The residue to watch on this target is an arginine on a helix, with acidic and greasy neighbors close by. A binder has to satisfy its positive charge while also covering the oily patches around it. The target is a nucleotidyltransferase (possibly just one domain of it), and the binder is an antibody Fv with a heavy and a light chain. All the structures and all the outcomes below come from computation; nobody has tested these designs in an assay.

Target: MERLRQRYEDAKRALKTLEEVINEPYSLVVRDATIQRFEYTFEAVWKFLREYLRNKEGIICNSPKSCFRETFGLGFLKEEEAAEFLEMTDRRNETSHTYKEEVAQLIYSKTKGYFFLMQNLVNKLVDKL

Starting antibody: VH: QVQLQESGPGLVAPSQSLSITCTVSGFSLTNFGVNWVRQPPGKGLEWLGMIAYDGGTAYNSALKSRLSISKDNSKSQVFLKMNSLHTDDTARYYCARSMLGANVYWGQGTTLTVSS VL: DIVLTQSPASLSASVGETVTITCRASGNVGKYLAWYQQKQGKSPQLLVYYTSILEDGVPSRFSGSGSGTQYSLKINSLQPDDFGSYYCQHGDDRSWTFGGGTKLEIK

Folding the sequences together gives this model.
Amino acid sequence: MERLRQRYEDAKRALKTLEEVINEPYSLVVRDATIQRFEYTFEAVWKFLREYLRNKEGIICNSPKSCFRETFGLGFLKEEEAAEFLEMTDRRNETSHTYKEEVAQLIYSKTKGYFFLMQNLVNKLVDKL
Amino acid sequence: QVQLQESGPGLVAPSQSLSITCTVSGFSLTNFGVNWVRQPPGKGLEWLGMIAYDGGTAYNSALKSRLSISKDNSKSQVFLKMNSLHTDDTARYYCARSMLGANVYWGQGTTLTVSS
Amino acid sequence: DIVLTQSPASLSASVGETVTITCRASGNVGKYLAWYQQKQGKSPQLLVYYTSILEDGVPSRFSGSGSGTQYSLKINSLQPDDFGSYYCQHGDDRSWTFGGGTKLEIK
């Protein structure tokens, strides 16, 4: 329970930082900040999800994709949302390649949508606590 | 961790019936569907049928008259029954858990030989 | 029912080469197209699903693409472990089907 609360607070803080940057006017500096905040927000959210699944559902999952599949099976995600989280995981895995212009622009262009998906999932998990 | 394991009779005579059990662990059959797939020796993969989380079934249209899929959610078991066996039904039989139109987790399969 | 036509049926290539396997559907399958690798004597292993999503542990040199009725699996920089059989597959709430397979052999 205390670990679960800490993971939630980490996810909440990360989501707040991402929310603050996704509405800033475009610049290369804003794009870099957005991608960095997406990266660590994704990590915080899926680690909160993993702890929730272990603690509240008795489900062991050791990767973001496995956790999102189990989350779909429990009814927290519609099929389309699950596909989006799985695709988001591929974009997260590409953040180490943002020195390539096309990779950076792709991730940046999707980050606002990713923010809302992650925020909605965290809200659903908290409602079940 | 998600696991699926098939168990069956191994050898069956022609015209008899087959019953194969898929035992699952690490997930609930009320949350996910299961597919049955077979592979004859040296040949490709053939879908047999499925049972959805809610118990709905669908079957390969060429085999539908001989197939029945059911499950017991409380025992974590899915059952494949096939009647009127032919030697052409000799194959390795797999169960798999599906998501997004794909089979993500597979059993190791069990071999069925149909022979006099 | 959807029929998947997979080509080529067999392919020889050297380590380090890039290969492409294609899958053509008899009707629009949308995003519901998956690819599997199968090594001799083993269960099939999912590589790509929902057209382009990689399964866990699949190297990024594998990629899937396509839409409507035309789909491809591309393997960059072939490694020794990549030789084996490949299948495309479509599935929805009514029926599932596999392509005929492609055998990828070392040249």

Numbering runs sequentially along each chain as shown, so it isn't an antibody scheme.

The arginine is R69. In the starting model, heavy Y105 hydrogen-bonds to it, and light E55 and D56 form salt bridges with it. Heavy R97 sits near it with the same charge, but also pairs with target E70. Further along, heavy L100 and light Y50 cover target A83, light Y32 hydrogen-bonds to target E79, and light Y49 and I53 cover target L86. Heavy N31 and F32 meet target G73.

Each design below makes two swaps on the best design so far. Try guessing each result before reading on.

### Trial 1: heavy 105 and light 56

The swaps are heavy Y to F at position 105 and light D to G at position 56. Heavy Y105 hydrogen-bonds to target R69. Light D56, in the second light-chain loop, hydrogen-bonds to S63, rests against K65 and forms a salt bridge with R69.

Predicted affinity falls sharply, and the best design so far stays as it is. The model gives no reliable placement for the new residues. A likely reason is lost polarity: phenylalanine has no hydroxyl, and glycine has no side chain to offer R69 or K65. The two swaps can't be separated.

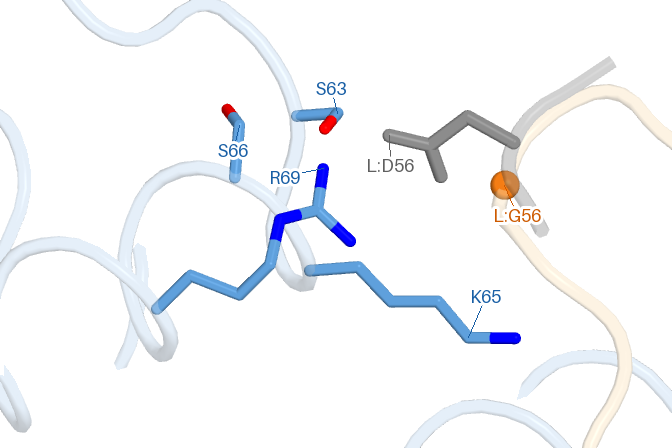
Close-up of light D to G at position 56, laid onto the earlier design's pose, with target S63, K65, S66 and R69 in blue, the old side chain in gray and the new one in orange. Here and below, any dashes link polar atoms that lie close in one sampled model; the text counts only contacts that most of the models share.

### Trial 2: heavy 100 and heavy 105

Both swaps are in the third heavy-chain loop: L to F at position 100 and Y to W at position 105. Heavy L100 nestles against target E79 and A83, while Y105 holds its hydrogen bond to R69.

This design is predicted to bind much worse, so neither swap is kept. Again there is no trustworthy pose to read contacts from. Both new side chains are bulkier than the old ones, so crowding is a reasonable guess, but only a guess.

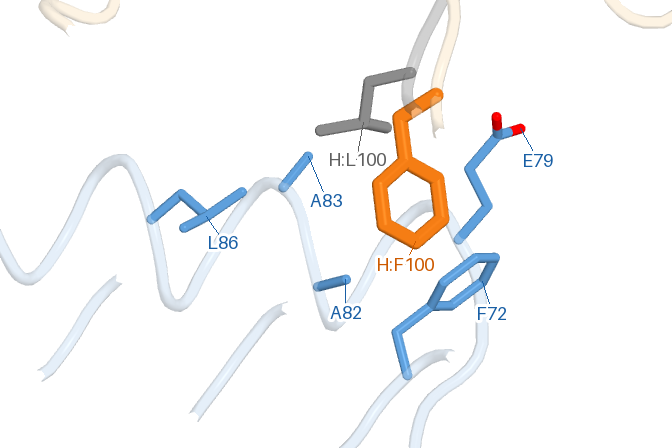
Close-up of heavy L to F at position 100, laid onto the earlier design's pose, with target F72, E79, A82, A83 and L86 drawn.

### Trial 3: heavy 100 and light 56

Here heavy L100 becomes H and light D56 becomes E. The leucine covers E79 and A83; the aspartate serves S63, K65 and R69.

Predicted binding is greatly reduced, and the starting antibody remains the best design so far. The pose is too uncertain to show new contacts. Histidine is more polar than leucine, which may suit the surface by A83 poorly. Glutamate keeps the negative charge and is only slightly longer, so lost charge can't be the explanation at light 56.

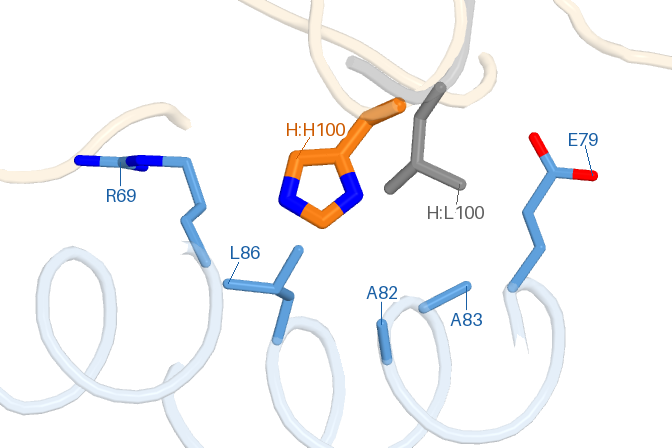
Close-up of heavy L to H at position 100, laid onto the earlier design's pose, with target R69, E79, A82, A83 and L86 drawn.

### Trial 4: light 32 and light 52

The swaps are light Y to R at position 32 and light S to G at position 52. Light Y32, in the first light-chain loop, lies against target E79 and hydrogen-bonds to it. Light S52 only grazes D90.

Predicted affinity drops by a large margin, and both swaps are left behind. On charge alone, arginine beside E79 looks sensible. With no dependable pose, the contacts don't explain the result.

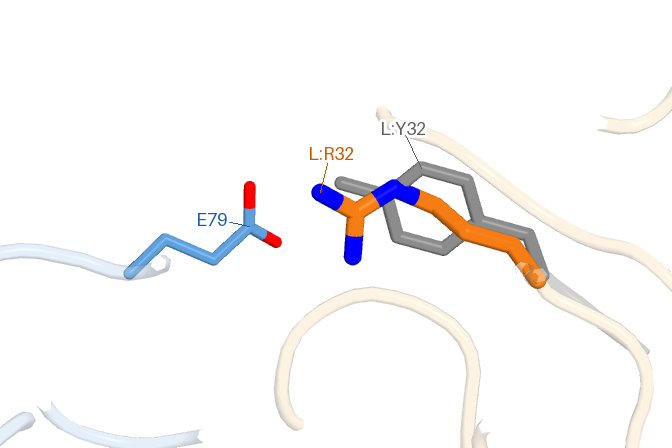
Close-up of light Y to R at position 32, laid onto the earlier design's pose, with target E79 drawn.

### Trial 5: heavy 56 and heavy 105

Heavy G56, in the second heavy-chain loop, becomes N; it has no lasting contact with the target. Heavy Y105, the hydrogen-bonding partner of R69, becomes E.

This design is predicted to bind better, and both swaps carry forward. Heavy N56 still makes no lasting contact, and E105 merely brushes R69. Around them, light Y49 gains a hydrogen bond to R69 while light D56 loses its salt bridge there. A negative charge near R69 is probably welcome, though the pairing means E105 can't be given sole credit.

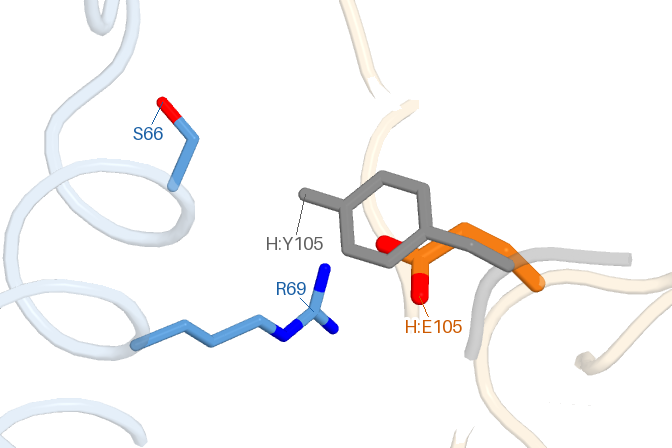
Close-up of heavy Y to E at position 105, with target S66 and R69 drawn.

### Trial 6: heavy 32 and light 32

The swaps are heavy F to L at position 32 and light Y to R at position 32. Heavy F32, in the first heavy-chain loop, sits on target G73. Light Y32 still contacts E79 and hydrogen-bonds to it.

Predicted binding is much reduced, so the trial 5 design stands. This time the pose is readable: heavy L32 touches F72 and G73, and light R32 forms a salt bridge with E79. Those look like gains, but light Y49 loses its hydrogen bond to R69. That loss may contribute, yet it hardly accounts for so large a drop.

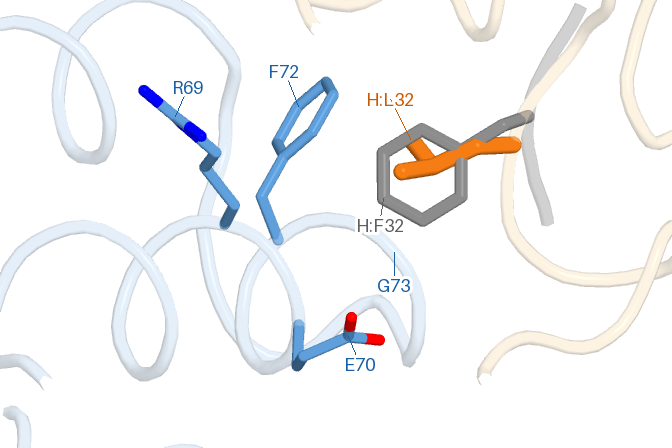
Close-up of heavy F to L at position 32, with target R69, E70, F72 and G73 drawn.

### Trial 7: heavy 103 and heavy 104

Two neighbors in the third heavy-chain loop change: N to L at position 103 and V to I at position 104. Heavy N103 has no lasting target contact, while V104 rests against R69.

Predicted affinity rises, and the pair becomes part of the best design so far. Heavy L103 still has no lasting contact and I104 keeps its place against R69. Light D56 regains its salt bridge with R69. Isoleucine is slightly larger than valine and equally greasy, so it may cover the arginine a little more fully; what L103 adds is unclear.

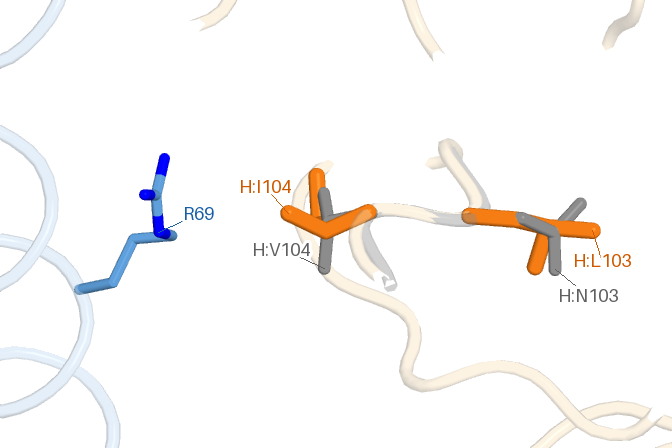
Close-up of heavy N to L at position 103 and V to I at position 104, with target R69 drawn.

### Trial 8: heavy 100 and light 49

Heavy L100, seated against E79 and A83, becomes K. Light Y49, a framework residue lying on target L86, becomes V.

The design is predicted to bind far worse, and the trial 7 design keeps its place. No settled pose is available. Lysine has the opposite charge to E79, but it is a poor greasy replacement for leucine at A83. Valine is also much smaller than tyrosine, so either swap could be costly.

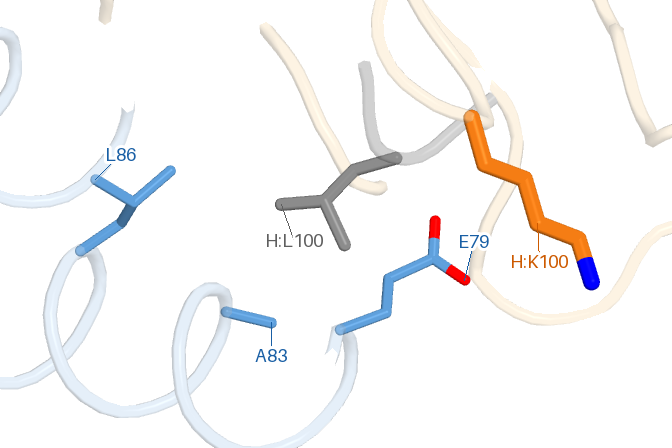
Close-up of heavy L to K at position 100, with target E79, A83 and L86 drawn, the variant laid onto the earlier design's pose.

### Trial 9: heavy 32 and light 50

Heavy F to L at position 32 returns, now with light Y to R at position 50. In the current pose heavy F32 covers R69, E70 and G73, and light Y50 lies on A83.

Predicted affinity falls steeply; neither swap is carried on. Light R50 stays on A83 and adds salt bridges with E80 and E87. Heavy L32, however, touches only G73, and light D56 loses its salt bridge with R69. Leucine is smaller than phenylalanine and has no ring, which fits the shrunken contact.

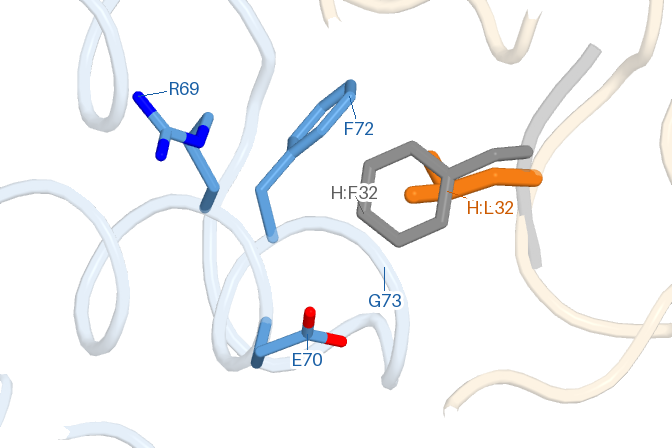
Close-up of heavy F to L at position 32, with target R69, E70, F72 and G73 drawn.

### Trial 10: heavy 31 and heavy 32

Adjacent residues in the first heavy-chain loop change: N to R at position 31 and F to W at position 32. Heavy N31 sits on G73; F32 covers R69, E70 and G73.

Predicted binding is essentially unchanged, so the trial 7 design is retained. Heavy R31 hydrogen-bonds to the backbone of G73 and L74, and W32 covers R69, F72 and G73. Heavy E105 gains a salt bridge with R69 and heavy R97 no longer crowds it, but light D56 loses its own salt bridge there. Gains and losses may roughly cancel, with an aromatic ring kept at position 32.

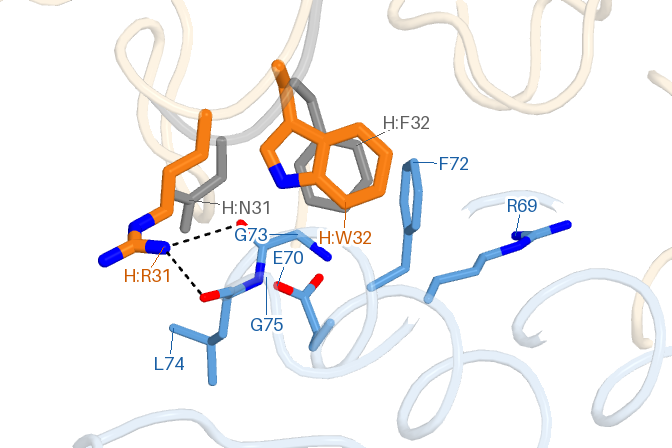
Close-up of heavy N to R at position 31 and F to W at position 32, with target R69, E70, F72, G73, L74 and G75 drawn.

### Trial 11: light 52 and light 56

Light S52, which skims D90, becomes R. Light D56, in contact with S63, K65 and R69, becomes G.

This design is predicted to bind much worse and is set aside. Light R52 gains a salt bridge with E87, but G56 makes no lasting contact. The backbone hydrogen bond from light L54 to D90 also disappears, and heavy R97 moves away from R69. Glycine's missing side chain plausibly costs more than the new salt bridge returns.

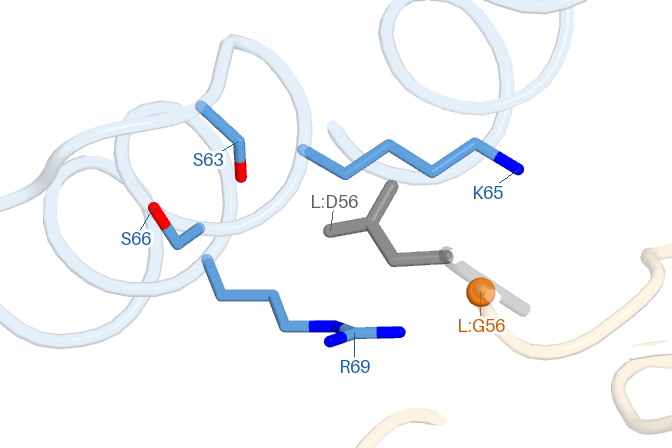
Close-up of light D to G at position 56, with target S63, K65, S66 and R69 drawn.

### Trial 12: heavy 99 and light 53

The swaps are heavy M to V at position 99 and light I to Y at position 53. Heavy M99 covers R69 and F72; light I53 covers L86 and E87.

Predicted binding is strongly reduced, and nothing is carried forward. The new pose can't be relied on. Valine is shorter than methionine and tyrosine is bulkier than isoleucine, so a poorer fit at either place is possible.

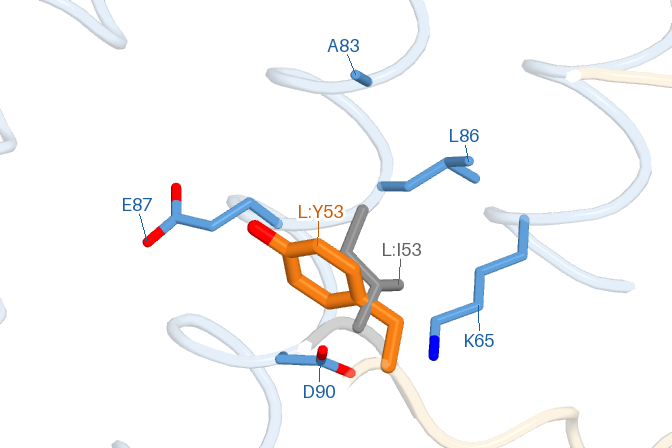
Close-up of light I to Y at position 53, laid onto the earlier design's pose, with target K65, A83, L86, E87 and D90 drawn.

### Trial 13: heavy 53 and light 54

Heavy Y53, in the second heavy-chain loop and without a lasting target contact, becomes R. Light L54, whose backbone hydrogen-bonds to K65 and D90, becomes F.

Predicted affinity rises, and both swaps join the best design so far. Heavy R53 now hydrogen-bonds to the backbone of G73. Light F54 keeps the backbone hydrogen bonds and adds contact with D90. Arginine's long, polar side chain suits exposed backbone, though the share owed to each swap is unknown.

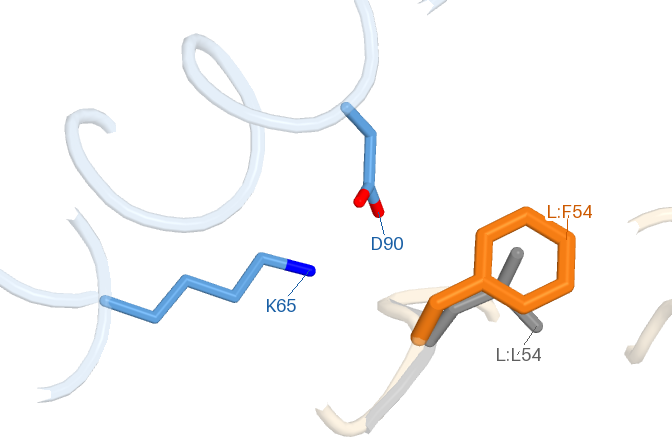
Close-up of light L to F at position 54, with target K65 and D90 drawn.

### Trial 14: heavy 32 and light 56

Heavy F32, covering R69, E70 and G73, becomes D. Light D56, which in this pose hydrogen-bonds to S63 and rests on K65, becomes N.

The design is predicted to bind far worse, leaving the trial 13 design in front. No firm pose emerges. Aspartate lacks the ring and shares its charge with nearby E70, while asparagine gives up the negative charge beside K65; either could matter.

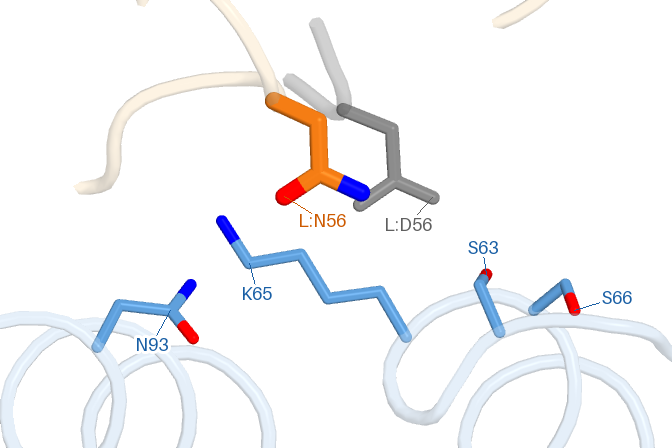
Close-up of light D to N at position 56, laid onto the earlier design's pose, with target S63, K65, S66 and N93 drawn.

### Trial 15: light 53 and light 54

Light I53, on L86 and E87, becomes L. Light F54, with its backbone hydrogen bonds to K65 and D90 and its contact with D90, becomes R.

Predicted binding is reduced, and the swaps are not adopted. Light L53 keeps only E87, and R54 just skims K65, without the backbone hydrogen bonds. Heavy I104 also loses R69. Arginine and K65 carry like charges, which may push this edge apart.

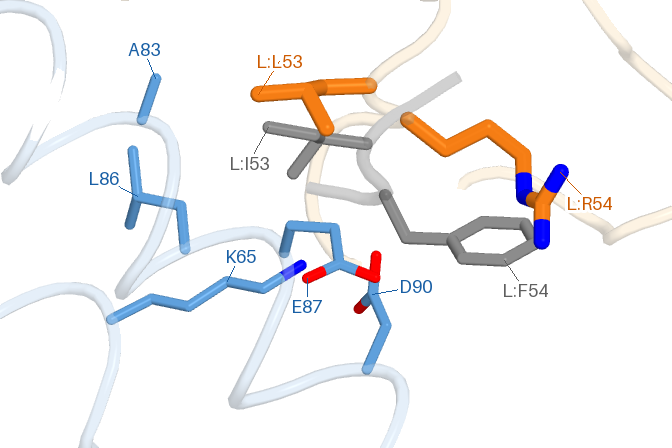
Close-up of light I to L at position 53 and F to R at position 54, with target K65, A83, L86, E87 and D90 drawn.

### The best design overall

The trial 13 design finishes as the overall best, and is predicted to bind far better than the starting antibody. It carries heavy Y53R, G56N, N103L, V104I and Y105E, plus light L54F.

Final antibody: VH: QVQLQESGPGLVAPSQSLSITCTVSGFSLTNFGVNWVRQPPGKGLEWLGMIARDGNTAYNSALKSRLSISKDNSKSQVFLKMNSLHTDDTARYYCARSMLGALIEWGQGTTLTVSS VL: DIVLTQSPASLSASVGETVTITCRASGNVGKYLAWYQQKQGKSPQLLVYYTSIFEDGVPSRFSGSGSGTQYSLKINSLQPDDFGSYYCQHGDDRSWTFGGGTKLEIK

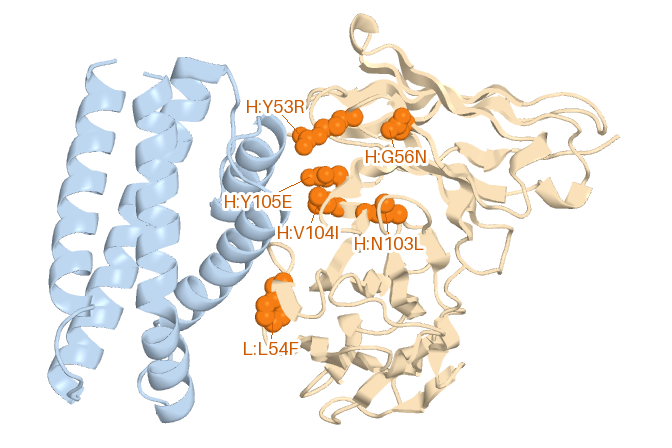
The whole final complex, target in pale blue and binder in pale orange, with the side chains that differ from the start as orange spheres.

### What this target wants from a binder

Around R69, the predictions favor negative charge plus greasy cover. Light E55 and heavy E105 fit that picture, as does heavy I104. Light D56 looks hard to replace: G, N and even E all come with large predicted losses, though always beside another swap.

At heavy 100, keep leucine against E79 and A83; F, H and K all fare badly in pairs. At heavy 32, an aromatic ring looks safest: W holds level, while designs with L or D fall. Heavy R53 offers a polar side chain to the backbone of G73.

On the light chain, tyrosine at 32 is the safer choice by E79, since both designs with arginine there do poorly despite one clear salt bridge. Keep I53 on L86, and a greasy residue at 54, where F is favored over R. Y49, Y50 and heavy M99 were each changed only once, in losing pairs, so keeping them is the cautious reading.

Above all, a new salt bridge on this acidic edge doesn't guarantee better predicted binding if established contacts are lost.